The starting design is an antibody Fv set against a D-Ala-D-Ala carboxypeptidase family metallohydrolase from Acetobacterium.

Target sequence: MGPLTENRLFREQLSVISMDGDGATPHFTKGKFACDCQGAYCDGFPGAMDLWLMLKLEALRNALDSLVIITSGLRCEIRNGEVGGIPRSKHRIGQAADLYAPGIDIERVASIAESLGLTTILYQEQGFVHCEV

Starting Fv: VH: EVQLQESGPSLVKPSQTLSLTCSVTGDSVSKDAVSWIRKFPGNKLEYMGYIYDSGHTNYHPSLKSRISITRDTSKNQYYLQLNSVTTEDTATYYCASIDDMVWGAGTTVTVSS VL: DIVLTQSPATLSVTPGDSVSLSCRASQSYNMILHWYQQKSHESPRLLIKYTTNRVSGIPSRFSGSGSGTDFTLSINSVETEDFGMYFCQQESGNIFTFGGGTKLEIK

Structure prediction before any mutation:
Amino acid sequence: MGPLTENRLFREQLSVISMDGDGATPHFTKGKFACDCQGAYCDGFPGAMDLWLMLKLEALRNALDSLVIITSGLRCEIRNGEVGGIPRSKHRIGQAADLYAPGIDIERVASIAESLGLTTILYQEQGFVHCEV
Amino acid sequence: EVQLQESGPSLVKPSQTLSLTCSVTGDSVSKDAVSWIRKFPGNKLEYMGYIYDSGHTNYHPSLKSRISITRDTSKNQYYLQLNSVTTEDTATYYCASIDDMVWGAGTTVTVSS
Amino acid sequence: DIVLTQSPATLSVTPGDSVSLSCRASQSYNMILHWYQQKSHESPRLLIKYTTNRVSGIPSRFSGSGSGTDFTLSINSVETEDFGMYFCQQESGNIFTFGGGTKLEIK
């Protein structure tokens, strides 16, 4: 599969994804991205998830054809500081998500995510991929 | 808030099929994945397998020949079948939501003649 | 599948002692690992997710750490309600697995 073939598949995958009024996709509801402060500093939704990110995450899930688990989505300011996030982390504005797919190497997850237009950072010791737009 | 409740027989005879139901209630029924876990009398836990929204399943290799996990989304129910049981299948069986990380209360099944 | 080996199998302590429970994985990288507590006649209770993240409502005396193949649950100043079984669990493989457990009991 060359880069041009991947770009065609990318467009085809996005064209069939439906979203609801909150920007949720079939596999990624709003609640999966709630701030992990667990109510300590915010109501879970200090902002909204970026719609472009949500479409690409759904496309990633469909391309992997496997369970994809969000380990971190939105972060309020205090929670972002607790986990060592930079002050302008894209998690604070819903433009990033950390994730993994059980049974699939994070290098392969990142490779497919990048073919869909996501920027990735591998956290190999922690076992997840940071994906952002 | 998601709640899970297991139901089914508490006694099954050897060589028969163990059939259990997990009923899921509460806010936003879990859509992604429901799993079955069991705890043996010696306090060992075994992750039996899970089913996710497309109907795909992943099973523990030791159980693959005799386990079946299915669902009925219209009833928000998930089902475990374990064929050809022996006394070694005596355990407390739990269902759990993977995304919510919530477990049911468990149901104890004894396999005995 | 990924094998998790917990040690010791039983840990006898006096309330007030500080303890460490070990979980060793057969795979050295990319480990999604959680810790559960289970008391008699209860469902497992999630303590720590993703190696270090304490779940809301879990006392600060519990902490998780680890890297590579070696993961640790630490309990500072054990309290009487802490006695019970402790399990590590991984979600990195296609099939999730539990460690064999550590029983924390009163000396």
């Amino acid at each position: 599969m060359g880069p041009l073939t991947e770009n065609r598949l990318f467009r085809e995958q996005l064209s069939v994804i439906s979203m609801d009024g909150d920007g949720a996709t079939p596999h990624f509801t709003k609640g999966k991205f709630a701030c992990d402060c667990q109510g300590a500093y915010c109501d879970g939704f200090p902002g909204a998830m970026d719609l472009w990110l949500m479409l690409k995450l759904e496309a990633l899930r469909n391309a992997l054809d496997s369970l994809v688990i969000i380990t971190s989505g939105l972060r309020c300011e205090i929670r972002n500081g607790e986990v060592g996030g930079i002050p302008r982390s894209k998690h604070r504005i819903g433009q990033a998500a950390d994730l993994y797919a059980p049974g699939i190497d994070i290098e392969r997850v990142a490779s497919i995510a990048e073919s869909l237009g996501l920027t990735t950072i591998l956290y190999q010791e922690q076992g997840f991929v940071h994906c952002e737009v | 808030e998601v709640q899970l409740q297991e139901s089914g027989p508490s006694l099954v005879k050897p060589s028969q099929t163990l059939s259990l139901t997990c009923s899921v209630t509460g806010d936003s029924v879990s859509k992604d994945a429901v799993s079955w876990i069991r705890k043996f009398p010696g306090n060992k836990l075994e992750y039996m397998g899970y089913i996710y929204d497309s109907g795909h399943t992943n099973y523990h290799p030791s159980l693959k020949s005799r386990i079946s996990i299915t669902r009925d989304t219209s009833k928000n129910q998930y089902y475990l079948q374990l064929n050809s049981v022996t006394t070694e299948d005596t355990a407390t069986y739990y269902c759990a939501s993977i995304d919510d990380m919530v477990w049911g209360a468990g149901t104890t099944v004894t396999v005995s003649s | 599948d990924i094998v998790l080996t917990q040690s010791p199998a039983t840990l006898s302590v006096t309330p007030g002692d500080s303890v460490s429970l070990s979980c060793r994985a057969s795979q050295s990288y990319n480990m999604i690992l959680h810790w559960y507590q289970q008391k008699s006649h209860e469902s497992p209770r999630l303590l720590i997710k993703y190696t270090t993240n304490r779940v809301s409502g879990i006392p600060s005396r519990f902490s998780g750490s680890g890297s590579g193949t070696d993961f640790t649950l630490s309990i500072n100043s054990v309290e009487t309600e802490d006695f019970g079984m402790y399990f590590c669990q991984q979600e990195s493989g296609n099939i999730f697995t539990f460690g064999g457990g550590t029983k924390l009991e009163i000396k």

Heavy- and light-chain residues carry the prefixes H: and L: and are numbered sequentially along each chain; target residues have no prefix. All structures and changes in binding described here are computed, not measured.

The heavy chain gathers H:Ala33, H:Tyr50 and H:Ile98 around Leu67, with salt bridges from H:Asp32 and H:Asp99 to Lys32 and from H:Asp53 to Arg61. The light chain surrounds Tyr100 with L:Ile32, L:Tyr50 and L:Glu91, and its CDR-L3 lies along Pro102 and Gly103. Nearby, L:Lys49 pairs with Asp36 and L:Ser56 meets Gln38.

## Candidate 1: H:His56 and H:Asp99

With lysine in place of H:His56 and glutamate in place of H:Asp99, predicted affinity increases. The histidine only grazes Asp65, whereas lysine hydrogen-bonds to its backbone. The longer glutamate keeps the Lys32 salt bridge and adds packing against Lys32 and Leu67, although H:Tyr50 loses its packing on Leu67. Either mutation could account for the gain, and both carry forward as the current lead.

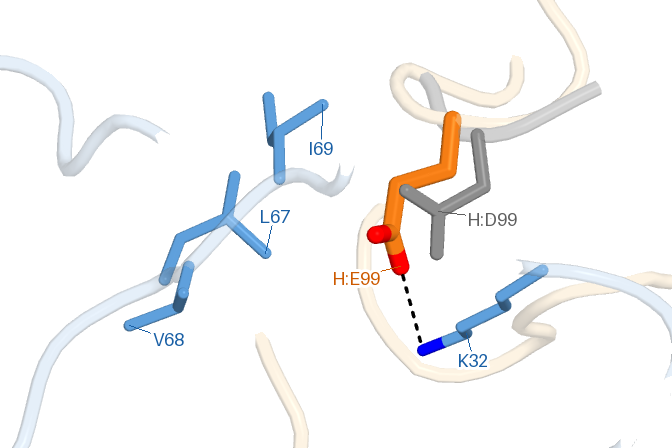
Glutamate in place of H:Asp99 near Lys32 and Leu67, with the old side chain gray, the new one orange and target residues blue. In every panel, a dashed line is a polar contact in that particular model; some don't hold up in repeat predictions, and the text doesn't count them.

## Candidate 2: L:Ile32 and L:Ser92

Putting valine in place of both L:Ile32 and L:Ser92 is predicted to be harmful. L:Val32 still rests on Tyr100 and Gly127, but position 92 loses its backbone hydrogen bond to Gly103. A branched side chain may disturb CDR-L3 there, though the two mutations are not tested apart.

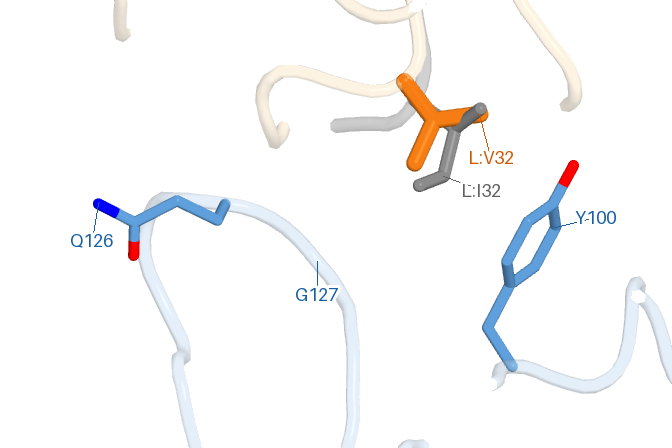
Valine in place of L:Ile32, beside Tyr100, Gln126 and Gly127.

## Candidate 3: H:Tyr52 and L:Tyr50

Serine in place of H:Tyr52, with phenylalanine in place of L:Tyr50, leaves predicted affinity about the same. The serine gives up packing on Ser66, the phenylalanine keeps Thr71 but not Tyr100, and H:Asp53 loses its hydrogen bond to His27. In possible compensation, H:Tyr50 returns to Leu67 and H:Ser54 hydrogen-bonds to Arg61. Neither mutation is kept.

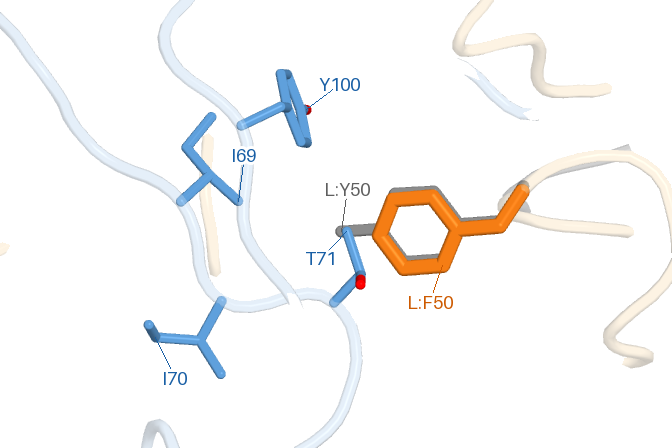
Phenylalanine in place of L:Tyr50, beside Ile69, Thr71 and Tyr100.

## Candidate 4: L:Tyr50

Asparagine in place of L:Tyr50 makes the design less likely to bind, by the model. Tyrosine covers Thr71 and Tyr100 in CDR-L2, while the small polar amide only brushes Thr71. Together with the phenylalanine variant, this suggests that the ring matters more than its hydroxyl.

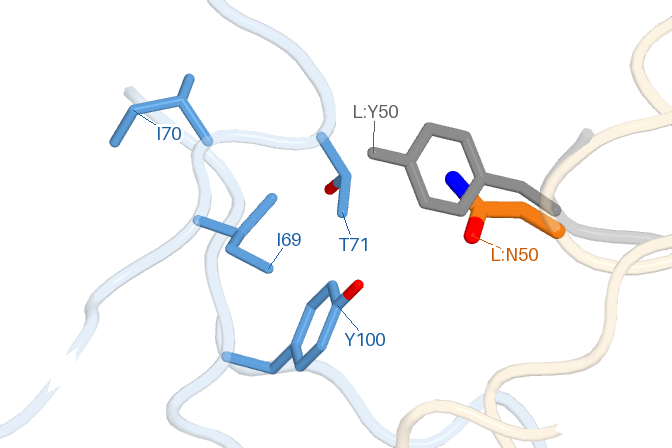
Asparagine in place of L:Tyr50, beside Ile69, Thr71 and Tyr100.

## Candidate 5: H:Asp53

With glutamine in place of H:Asp53, predicted affinity decreases. This CDR-H2 aspartate packs against His27, hydrogen-bonds to it and forms a salt bridge with Arg61. Glutamine, longer and neutral, makes no lasting contact, so the site appears to favor a short, negatively charged side chain.

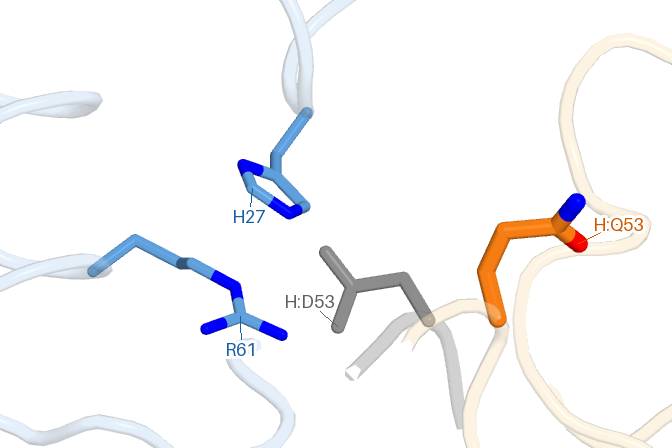
Glutamine in place of H:Asp53, with His27 and Arg61.

## Candidate 6: H:Tyr50 and L:Gly93

Valine in place of H:Tyr50 and phenylalanine in place of L:Gly93 are together predicted to be harmful. The phenylalanine finds new packing on Ile104 and Asp105, but valine drops the tyrosine's light contact with Leu67 and Pro102. H:Ala33 also leaves Leu67, H:Tyr52 leaves Ser66, and the bond from H:Asp53 to His27 breaks. These heavy-chain losses seem to outweigh the new contact.

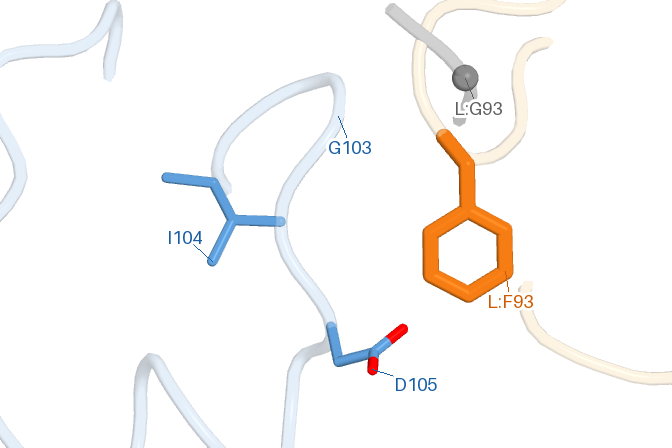
Phenylalanine in place of L:Gly93, beside Gly103, Ile104 and Asp105.

## Candidate 7: H:Ser30

Threonine in place of H:Ser30 is predicted to be harmless, though no improvement. Neither residue holds a contact with the target from this CDR-H1 position. H:Asp32 regains a salt bridge to Lys32 with no evident benefit, and the current lead stands.

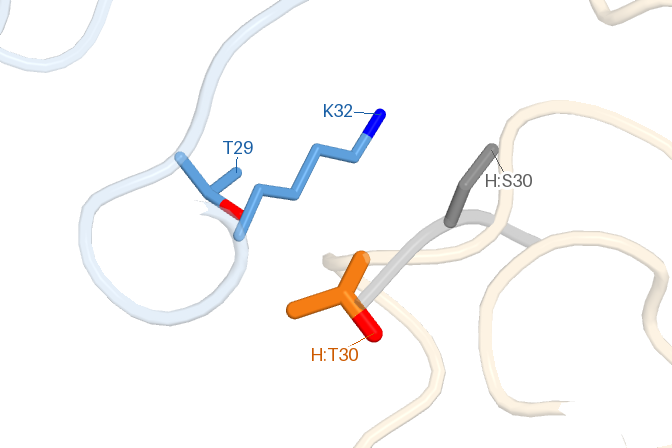
Threonine in place of H:Ser30, with Thr29 and Lys32.

## Candidate 8: L:Ile32 and L:Ser56

When serine goes in place of L:Ile32 and proline in place of L:Ser56, predicted affinity decreases sharply. L:Ser32 gains a hydrogen bond to Tyr100 but no longer covers Gly127. Proline still touches Gln38 but loses the backbone hydrogen bond, perhaps because it has no amide hydrogen. The backbone bond from L:Arg54 to Gln38 and the salt bridge from L:Lys49 to Asp36 also go, suggesting that this whole edge loosens.

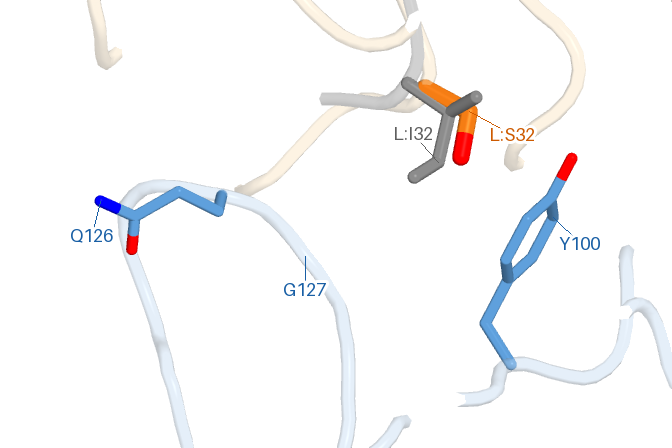
Serine in place of L:Ile32, beside Tyr100, Gln126 and Gly127.

## Candidate 9: H:Ile98

A design with proline in place of H:Ile98 is less likely to bind, by the model. Isoleucine presses against Leu67 from CDR-H3, whereas proline hardly reaches it. The likely cost is lost hydrophobic packing, and proline may also constrain the loop.

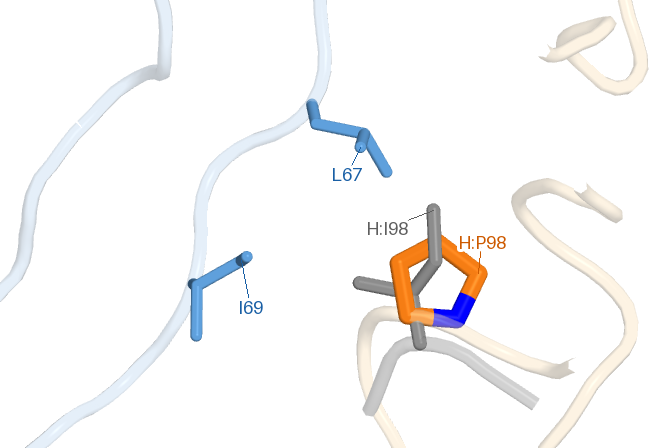
Proline in place of H:Ile98, beside Leu67 and Ile69.

## Candidate 10: H:Ile98 and L:Arg54

Tyrosine in place of H:Ile98, combined with asparagine in place of L:Arg54, is predicted to be very harmful. The ring extends the packing from Leu67 to Ile69 and Pro102, and asparagine retains the backbone bond to Gln38. However, L:Lys49 parts from Asp36 and L:Ser92 loses its bond to Gly103. More contact at one position comes with a poorer fit elsewhere.

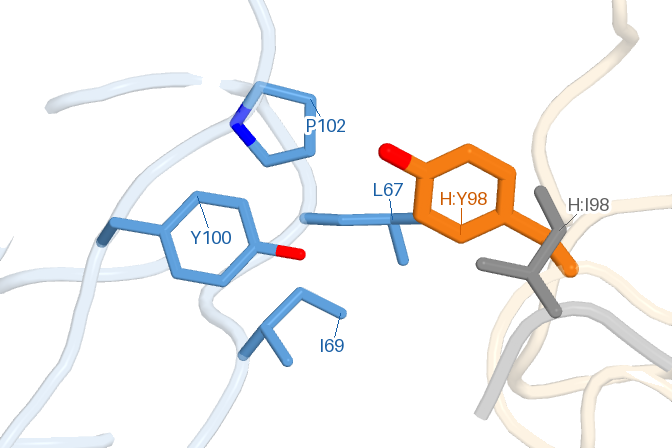
Tyrosine in place of H:Ile98, among Leu67, Ile69, Tyr100 and Pro102.

## Candidate 11: H:Ile98 and L:Gly93

With tyrosine in place of H:Ile98 and threonine in place of L:Gly93, predicted affinity falls steeply. Threonine only skims Gly103, and tyrosine makes the same broad contact as before. The Asp36 and Gly103 bonds again disappear, along with the packing of L:Ser56 on Gln38. The shared tyrosine is the likeliest cause, perhaps by wedging the light chain away, but it is never tested alone.

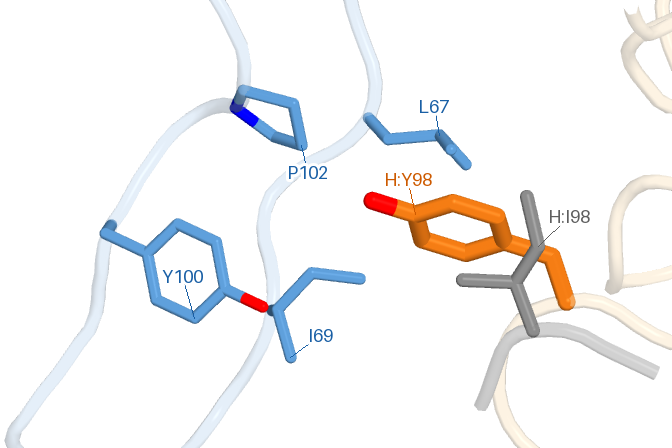
Tyrosine in place of H:Ile98 in this candidate, with Leu67, Ile69, Tyr100 and Pro102.

## Candidate 12: L:Lys49

Tyrosine in place of L:Lys49 leaves the design far less likely to bind, by the model. The framework lysine forms a salt bridge with Asp36, which a neutral ring cannot reproduce. No reliable binding arrangement emerges for this variant, so its contacts are unknown, and both lost charge and added bulk could contribute.

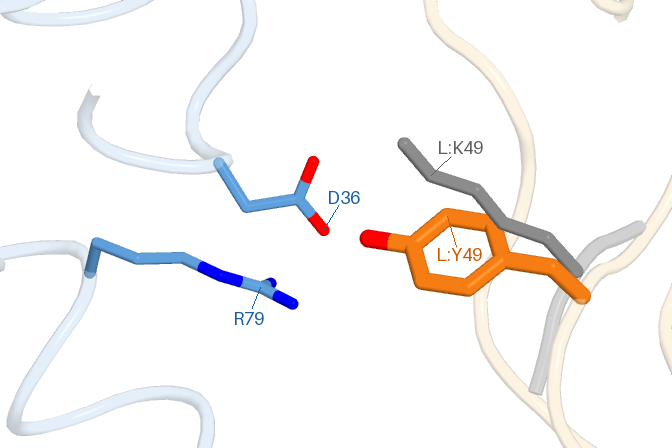
Tyrosine in place of L:Lys49, overlaid on the current lead's pose, with Asp36 and Arg79.

## Candidate 13: H:Glu99 and L:Ser56

Lysine in place of H:Glu99 and aspartate in place of L:Ser56 bring a large decrease in predicted affinity. Position 99 loses Lys32 and Leu67, plausibly because two lysines now repel, and the aspartate loses Gln38. The Fv shifts on the target, taking H:Ala33 off Leu67 and L:Lys49 off Asp36. The two effects cannot be separated.

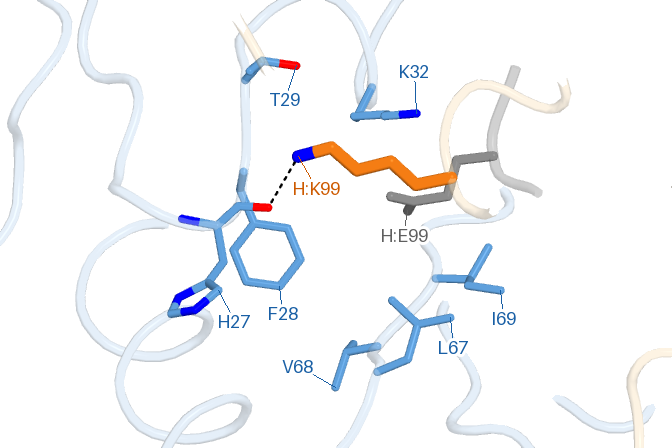
Lysine in place of H:Glu99, with His27, Lys32 and Leu67 among the surrounding residues.

## Candidate 14: L:Asn94

Tyrosine in place of L:Asn94 is predicted to be helpful. Asparagine makes only glancing contact with Pro102 and Gly103, while tyrosine packs against Gly103. Glycine leaves its backbone exposed, which probably offers a flat surface for the ring. This candidate becomes the current lead.

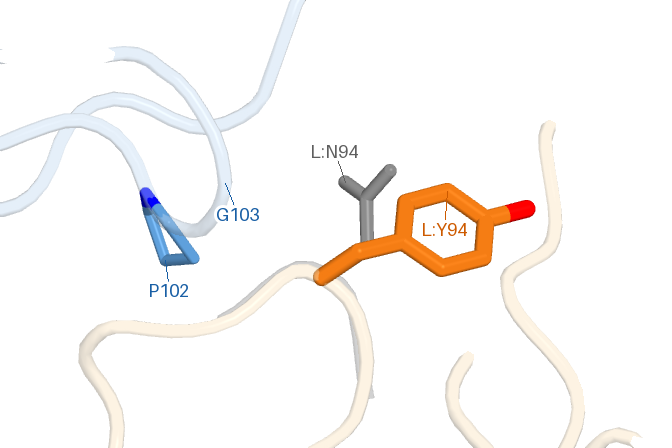
Tyrosine in place of L:Asn94, beside Pro102 and Gly103.

## The resulting design

Candidate 14 is the best overall, carrying H:Lys56, H:Glu99 and L:Tyr94. It is far more likely to bind than the starting design, by the model, and its interface is predicted with confidence. In this complex H:Lys56 forms a salt bridge with Asp65, which also lies near the like-charged H:Asp53.

Final Fv: VH: EVQLQESGPSLVKPSQTLSLTCSVTGDSVSKDAVSWIRKFPGNKLEYMGYIYDSGKTNYHPSLKSRISITRDTSKNQYYLQLNSVTTEDTATYYCASIEDMVWGAGTTVTVSS VL: DIVLTQSPATLSVTPGDSVSLSCRASQSYNMILHWYQQKSHESPRLLIKYTTNRVSGIPSRFSGSGSGTDFTLSINSVETEDFGMYFCQQESGYIFTFGGGTKLEIK

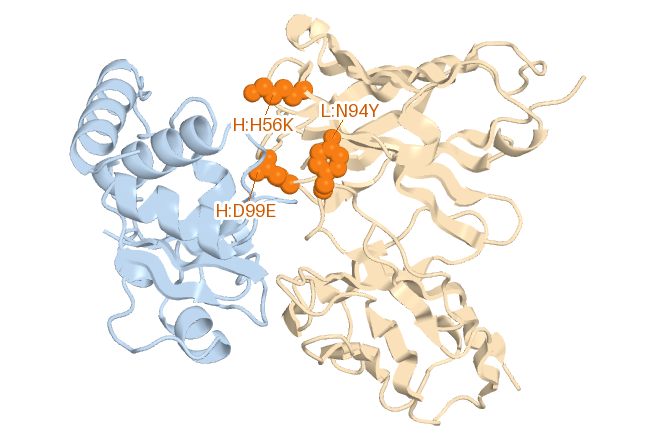
The whole final complex, with the target pale blue, the binder pale orange and side chains that differ from the start as orange spheres.

## What the target favors

The predictions favor a hydrophobic core ringed by complementary charges. Leu67 suits a medium-sized aliphatic residue at H:98. Tyr100, Thr71 and Gly127 are served by an aromatic ring at L:50, isoleucine at L:32 and the hydrogen bond from L:Glu91. Pro102 and Gly103 take the rings of L:Phe96 and L:Tyr94, alongside the backbone bond from L:Ser92.

Around this core, the favored partners are aspartate at H:53 for Arg61 and His27, glutamate at H:99 for Lys32, and lysine at H:56 for Asp65. Lysine at L:49 appears especially important, since every steep predicted decline involves replacing it or losing its bridge to Asp36.

The predictions disfavor proline at H:98, asparagine at L:50, glutamine at H:53 and tyrosine at L:49. On evidence from paired mutations only, they also argue against tyrosine at H:98, a positive charge at H:99, and changes that break the backbone bonds to Gln38 or Gly103.